Fitting a nanobody to a MarR family regulator

This site asks one binder to satisfy two kinds of chemistry. Part of it is a patch of helix and strand bearing aromatic and aliphatic side chains, which can be buried away from water. Beside that lies a polar loop, where any group that gets covered needs a new hydrogen-bond partner. The target is a MarR family EPS-associated transcriptional regulator from Alphaproteobacteria, possibly just one domain of it, and the binder is a nanobody. Nothing here is tested at the bench: all structures and binding effects are computed.

The target: MASRREEQQEDIRFRVLRLLTDNPQMSTRDIANAVGISNGAAFYCLSALVEKGLLKLGNFTASTHKGRYAYILTPRGIREKGVLTANFLKRKRNEYDALRREIAALEDEVGISVDE

The starting nanobody: QVQLVETGGGLVQTGGSLRLSCKASGRTLPPIIMGWFRQAPGKERDFVAKIDVGSGYTTYADSVKGRFTISRDNASNMVYLLMNNLKPEDTAVYYCAAIVFPDPDEDDESSYHYWGQGTQVTVSS

This is the structural model for those sequences.
Amino acid sequence: MASRREEQQEDIRFRVLRLLTDNPQMSTRDIANAVGISNGAAFYCLSALVEKGLLKLGNFTASTHKGRYAYILTPRGIREKGVLTANFLKRKRNEYDALRREIAALEDEVGISVDE
Amino acid sequence: QVQLVETGGGLVQTGGSLRLSCKASGRTLPPIIMGWFRQAPGKERDFVAKIDVGSGYTTYADSVKGRFTISRDNASNMVYLLMNNLKPEDTAVYYCAAIVFPDPDEDDESSYHYWGQGTQVTVSS
Repeated sequence: MASRREEQQEDIRFRVLRLLTDNPQMSTRDIANAVGISNGAAFYCLSALVEKGLLKLGNFTASTHKGRYAYILTPRGIREKGVLTANFLKRKRNEYDALRREIAALEDEVGISVDE
Repeated sequence: QVQLVETGGGLVQTGGSLRLSCKASGRTLPPIIMGWFRQAPGKERDFVAKIDVGSGYTTYADSVKGRFTISRDNASNMVYLLMNNLKPEDTAVYYCAAIVFPDPDEDDESSYHYWGQGTQVTVSS
């Protein structure tokens, strides 16, 4: 099973892939800000995604002044995003269940204290 | 790993010309912007020129506009800086640099992900 640090890294990959699905022309700085990580961490994440063949940059050379670049999830990247989505949801559900149990226990303590 | 290697530096007289070359090599992260910066002794590193790999669009610092020409050979992954009408104030270490992911501030050195070791250009009076 994944450690807490490994789960955080998976969550970052998921959030980056999700952002780029909807915002394929974001800068590294904008990605870092939106995910809440450093510019260096965003660079490493993007580099790893490209190196693993999950993500690529498409060049749209219609502009006569500047090249246009957009991130494209590869078929492998789309499949990996699906796996990461399922894992992210499972972790969030576990966190929710744990919080629910803690709140219930505190409510019982207050009720026990009040009943007496 | 991307590596940038500059060549073509040297000593030249005022009014002379030099052509700098930069070869980018790397596995999977091809650059989208290639640029040249220079640093004179005791000064900050300054932008000189850049070229967009996809469109071929070029941008120059005001101080070199009309004298310097940046170009790229896509087949060889070579980037060139042709420097004409050189002046003593052009004396500096010239660095090749590359952007591999989009960034809004392509003239700012902080946006460049990879750097060469630099090549010395000395312009004598």

Residues are numbered sequentially along each chain, without an antibody numbering scheme. All three binding loops, CDR1, CDR2 and CDR3, touch the target. A script chooses the mutations, and each trial is made on and compared with the best design so far, called the template.

Trial 1. Ile32 to Val in CDR1, together with Val100 to Lys in CDR3, appears in the prediction to compromise binding severely. In the template, Ile32 rests against target Tyr69 and hydrogen-bonds to it through its backbone, while Val100 lies on target Phe43. The variant has no reliable placement. Trimming one nonpolar contact and putting a charge at another could each be costly, but the pair cannot be separated. Both are dropped.

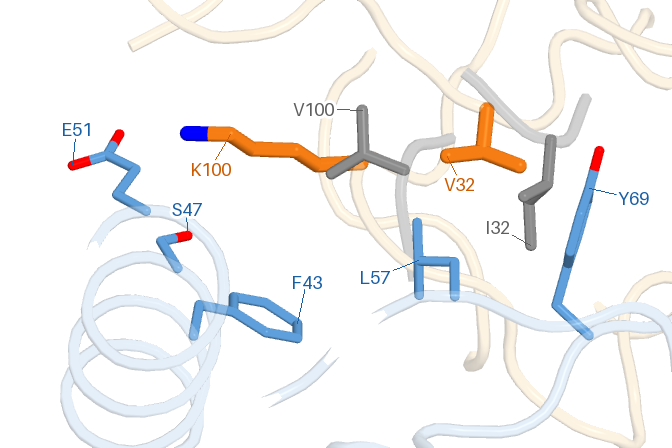
Ile32 to Val and Val100 to Lys near target Phe43, Leu57 and Tyr69, with old side chains gray, new ones orange and target residues blue. The close-ups each come from a single predicted structure, whose polar contacts are dashed; the description keeps to bonds found in a majority of the models.

Trial 2. The binder bearing Asp52 to Asn, in CDR2, is predicted to stick far worse than the template. Asp52 hydrogen-bonds to target Tyr69 and the backbone of target Gly67, whereas with Asn the model finds no convincing complex. Asn is almost the same shape, but it is uncharged and swaps an acceptor oxygen for a donor group. That suggests the carboxylate itself matters, and Asp stays.

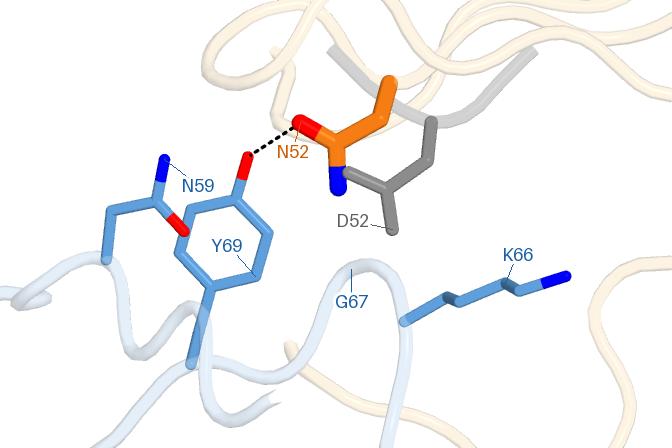
Asp52 to Asn, with target Asn59, Lys66, Gly67 and Tyr69.

Trial 3. When you put His113 to Val into CDR3, predicted affinity holds. Both side chains lean on target Phe43, so a small nonpolar group seems to serve as well as a ring. With nothing gained, the template keeps His.

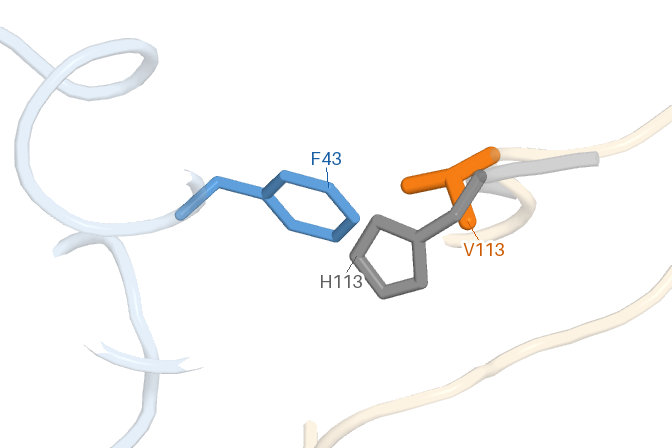
His113 to Val beside target Phe43.

Trial 4. Put simply, Asp103 to Met in CDR3 makes the modelled binder stick more tightly. Asp forms a salt bridge with target Arg29, and Met gives that up to settle against target Thr28. A salt bridge near water can be worth little, because both charges are already well solvated, so the flexible, nonpolar Met may offer the better bargain. Met103 enters the template.

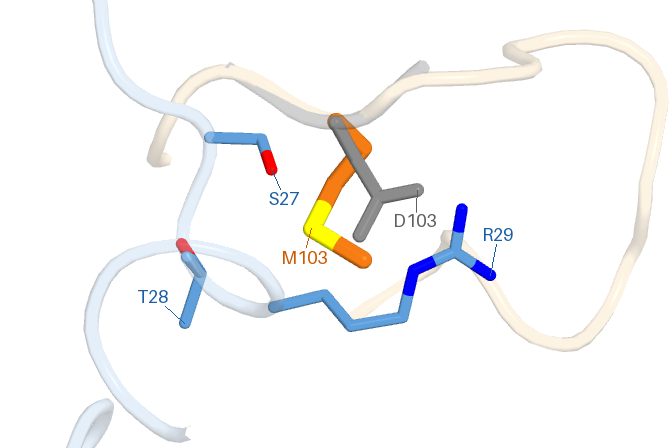
Asp103 to Met, with target Ser27, Thr28 and Arg29.

Trial 5. The sequence containing Asp52 to Gln in CDR2 and Glu106 to Thr in CDR3 is computed to bind much more loosely. The template has Asp52's hydrogen bonds to target Gly67 and Tyr69, plus a salt bridge from Glu106 to target Lys66. The variant cannot be placed with confidence. Removing two negative charges near a basic loop is a plausible cause, though neither mutation can be blamed alone. Neither is kept.

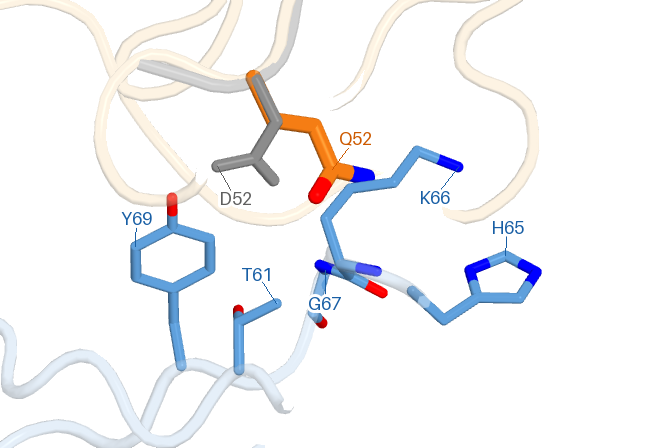
Asp52 to Gln, laid onto the earlier design's pose, with target His65, Lys66, Gly67 and Tyr69.

Trial 6. The Gly54 to Leu variant, changed in CDR2, is expected to lose affinity. Gly only grazes target Asn59 and Tyr69, while Leu presses against both. More contact need not help: Leu may be covering an amide and a hydroxyl without offering either a hydrogen bond. The template retains Gly.

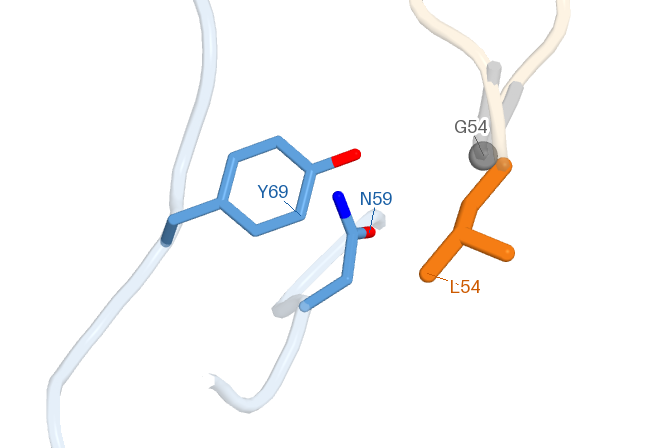
Gly54 to Leu beside target Asn59 and Tyr69.

Trial 7. In the model, Gly54 to Asn appears to boost binding. Where Gly hardly reaches, Asn lies against target Asn59 and hydrogen-bonds to target Tyr69. It is close to Leu in size, so polarity probably makes the difference. Elsewhere, binder Ile32 picks up target Leu57, and a like-charge approach between binder Lys50 and target Lys66 disappears, though so does binder Asp52's bond to target Gly67. Asn54 is carried forward.

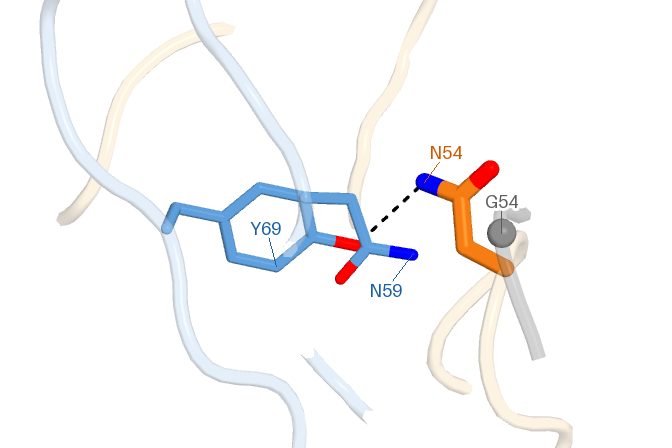
Gly54 to Asn beside target Asn59 and Tyr69.

Trial 8. The binder bearing Ser55 to Pro, in CDR2, is predicted to hold the target far more weakly than the template. Ser55 touches target Thr61 and hydrogen-bonds to the backbone of target His65, but the Pro variant has no dependable pose. Proline restricts the backbone and removes its NH, which may distort the turn that presents the neighbouring residues. Ser remains.

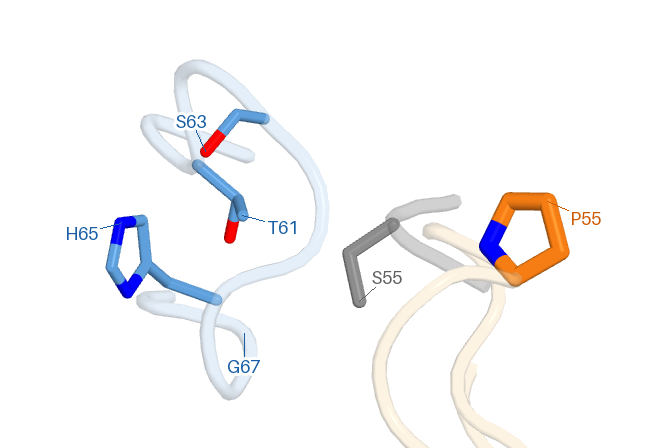
Ser55 to Pro, laid onto the earlier design's pose, with target Thr61, Ser63, His65 and Gly67.

Trial 9. When you put Asp52 to Phe into CDR2, computed affinity falls sharply. Asp52 now both touches and hydrogen-bonds to target Tyr69, and Phe leaves the model without a credible complex. The ring is bulky and cannot make that bond. Like Asn and Gln, it also lacks the negative charge, the simplest explanation common to all three. Asp is retained.

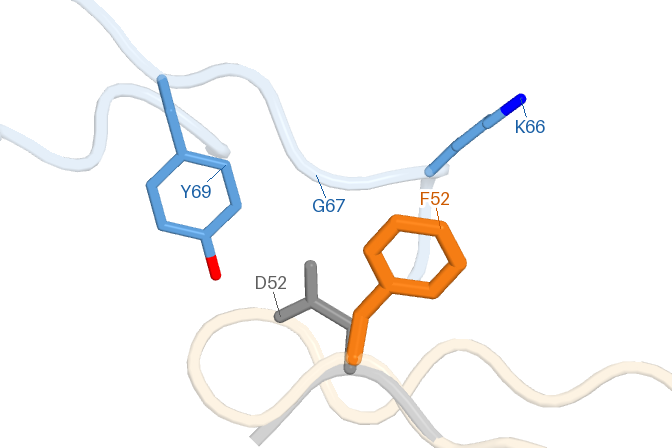
Asp52 to Phe, laid onto the earlier design's pose, with target Lys66, Gly67 and Tyr69.

Trial 10. Ile32 to Trp in CDR1, combined with Ser55 to Asn in CDR2, makes the binder stick much less tightly in the prediction. Ile32 sits against target Leu57 and Tyr69, and Ser55 meets target Thr61 and His65. With no trustworthy pose, their replacements cannot be inspected. Trp may be too large for the space, but Asn could contribute as well. Both are discarded.

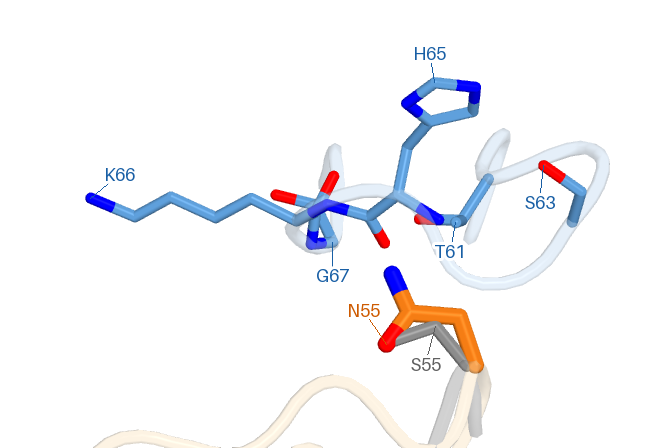
Ser55 to Asn, laid onto the earlier design's pose, with target Thr61, His65, Lys66 and Gly67.

Trial 11. The sequence containing Phe101 to Asp, in CDR3, is modelled as binding far more loosely. Phe101 nestles among target Phe43, Leu46, Ser47, Val50 and Tyr71, and the Asp variant finds no secure position. Burying a carboxylate in this largely nonpolar pocket would strip away its water with no positive charge to compensate, which likely explains the loss. Phe stays.

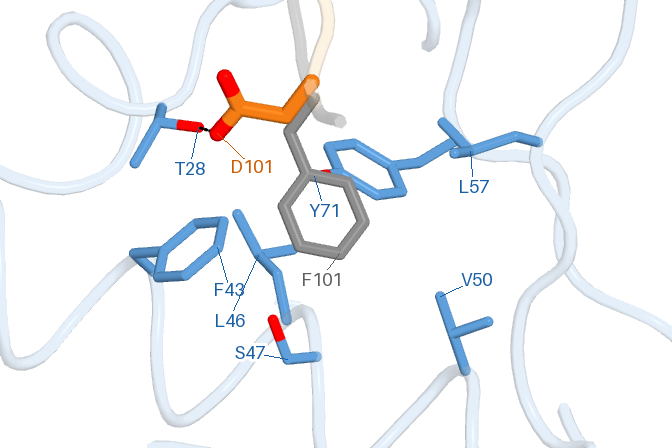
Phe101 to Asp, with target Phe43, Leu46, Ser47, Val50 and Tyr71.

Trial 12. The Ile32 to Ser variant, changed in CDR1, is expected to lose much of its affinity. Ile spans target Leu57 and Tyr69, while Ser yields no convincing complex. A small polar side chain probably cannot fill that greasy space. This is the only mutation at 32 tested alone, and together with the Val and Trp pairs it is consistent with a need for a close nonpolar fit. Ile is kept.

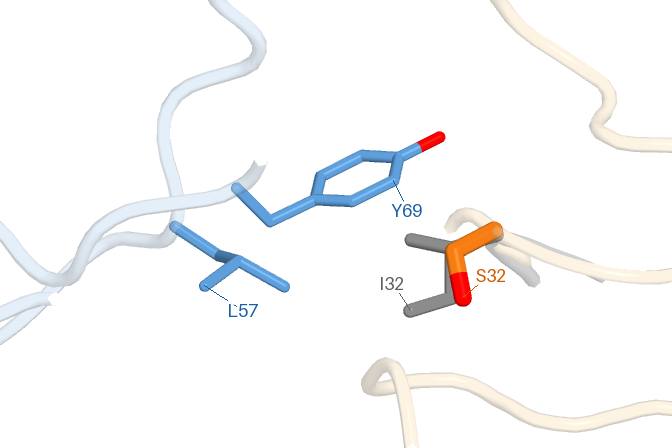
Ile32 to Ser, laid onto the earlier design's pose, with target Leu57 and Tyr69.

Trial 13. By the calculation, Phe101 to Leu appears to be neutral for binding. Leu keeps target Phe43, Leu46 and Tyr71 but no longer reaches Ser47 or Val50. Around it, binder Leu29 gains target Glu51, and binder Ile32 and Pro102 add contacts with target Tyr69. Meanwhile binder Ser55 loses its bond to target His65, and Met103 leaves target Thr28. Set beside Asp, this suggests that the pocket needs nonpolar bulk more than an aromatic ring. The template keeps Phe.

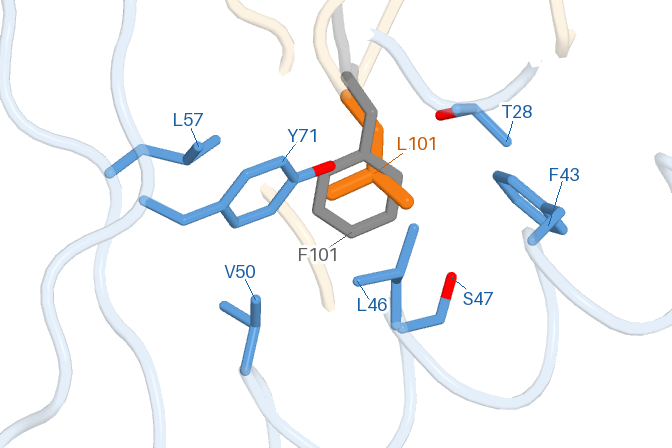
Phe101 to Leu, with target Phe43, Leu46, Ser47, Val50 and Tyr71.

Trial 14. The binder bearing Pro30 to Arg in CDR1 and Ser110 to Glu in CDR3 is predicted to stick better than the template. Neither residue at position 30 makes lasting contact with the target. Ser110 brushes target Arg29, yet Glu has no steady partner. The one gain is indirect, as binder Thr28 comes to rest on target Glu51. These contacts do not clearly explain the improvement, and neither mutation can take sole credit. Both join the template.

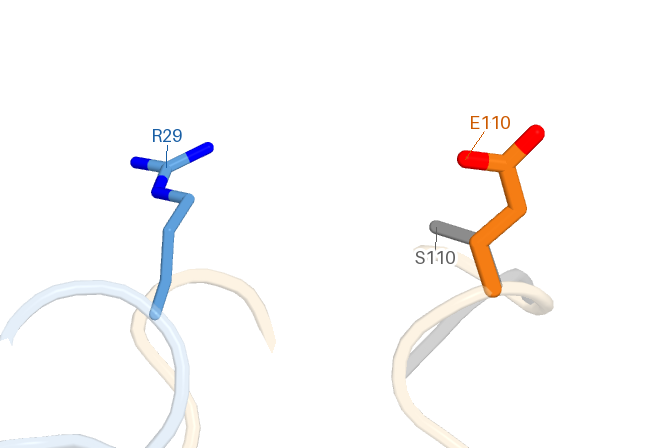
Ser110 to Glu, with target Arg29.

Trial 15. When you put Thr28 to Val into the binder's CDR1 and Tyr57 to Phe into its CDR2, modelled affinity stays about level. Position 28 trades target Glu51 for Val50. Phe57 keeps the tyrosine's contacts with target His65 and Lys66 and adds Thr64. Each mutation removes a hydroxyl, and neither hydroxyl seems essential, although opposing effects could cancel. The template is unchanged.

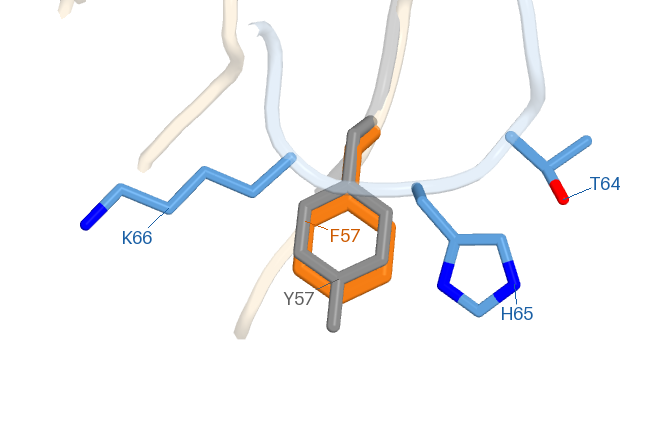
Tyr57 to Phe, with target Thr64, His65 and Lys66.

Trial 16. Put simply, Ser55 to Leu in CDR2 leaves predicted binding much as before. Leu exchanges serine's contacts with target Thr61 and His65 for packing against target Phe60 and Arg68. That arginine also forms salt bridges with binder Asp52 and Glu106 and touches binder Tyr57. In return, Tyr57 loses target Lys66, and binder Ile32 loses target Leu57. The target loop seems able to rearrange, so serine's hydrogen bond looks replaceable, which supports a backbone explanation for proline. Ser stays in the template.

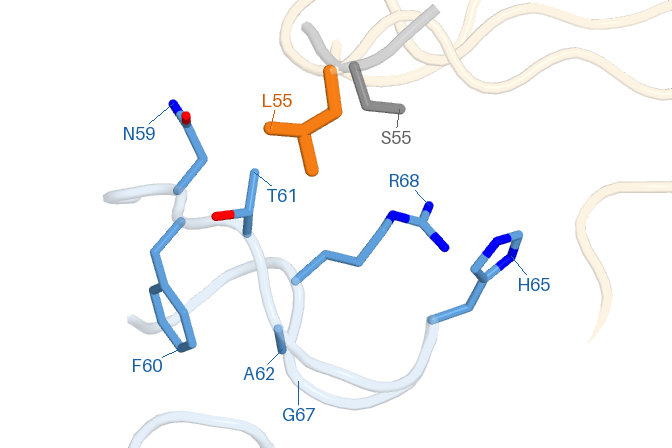
Ser55 to Leu, with target Phe60, Thr61, His65 and Arg68.

Trial 17. The sequence containing Tyr57 to Met, in CDR2, is computed to bind with about unchanged tightness. Tyr lies against target His65 and Lys66, whereas Met makes no persistent contact. Since losing that packing costs so little, it probably contributes little. Met is not adopted.

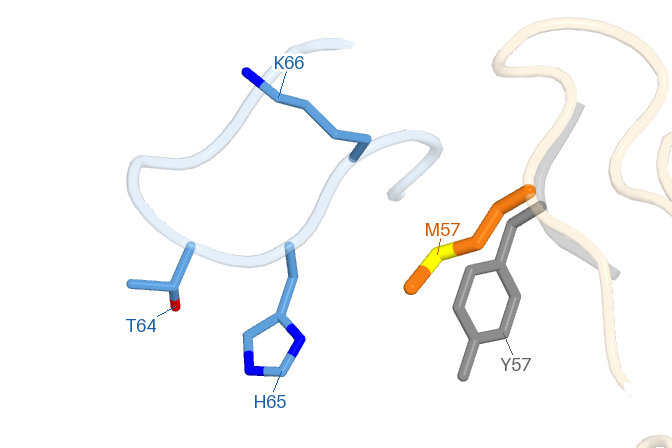
Tyr57 to Met, with target Thr64, His65 and Lys66.

The best design overall is the template from trial 14, carrying Pro30 to Arg, Gly54 to Asn, Asp103 to Met and Ser110 to Glu. It is predicted to bind far better than the starting nanobody, though the model is only moderately confident of the interface.

The final sequence: QVQLVETGGGLVQTGGSLRLSCKASGRTLRPIIMGWFRQAPGKERDFVAKIDVNSGYTTYADSVKGRFTISRDNASNMVYLLMNNLKPEDTAVYYCAAIVFPMPDEDDEESYHYWGQGTQVTVSS

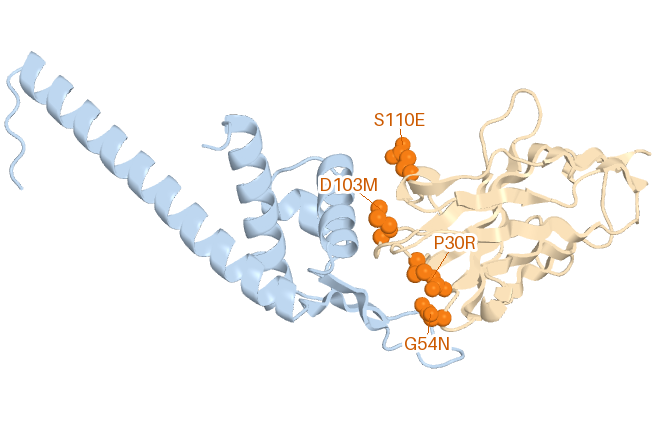
The whole final complex, with the target pale blue, the binder pale orange and the side chains that differ from the start as orange spheres.

So what does this target want? On the nonpolar patch, the predictions favor Phe or Leu at binder position 101, in the pocket around target Phe43, Leu46 and Tyr71, and Ile at 32 against target Leu57 and Tyr69. Binder Leu29, Val100, Pro102 and Tyr114 complete this packing, though none is varied alone. Near target Thr28, Met at binder position 103 is favored over a salt-bridging Asp.

On the polar side, the predictions favor hydrogen bonds to target Tyr69 from Asp at binder position 52 and Asn at 54. Binder positions 57 and 113 look tolerant, 55 accepts Ser or Leu, and Arg30 and Glu110 are supported only as a pair. They argue against removing the carboxylate at 52, putting one at 101, or placing Ser at 32, Leu at 54 or Pro at 55.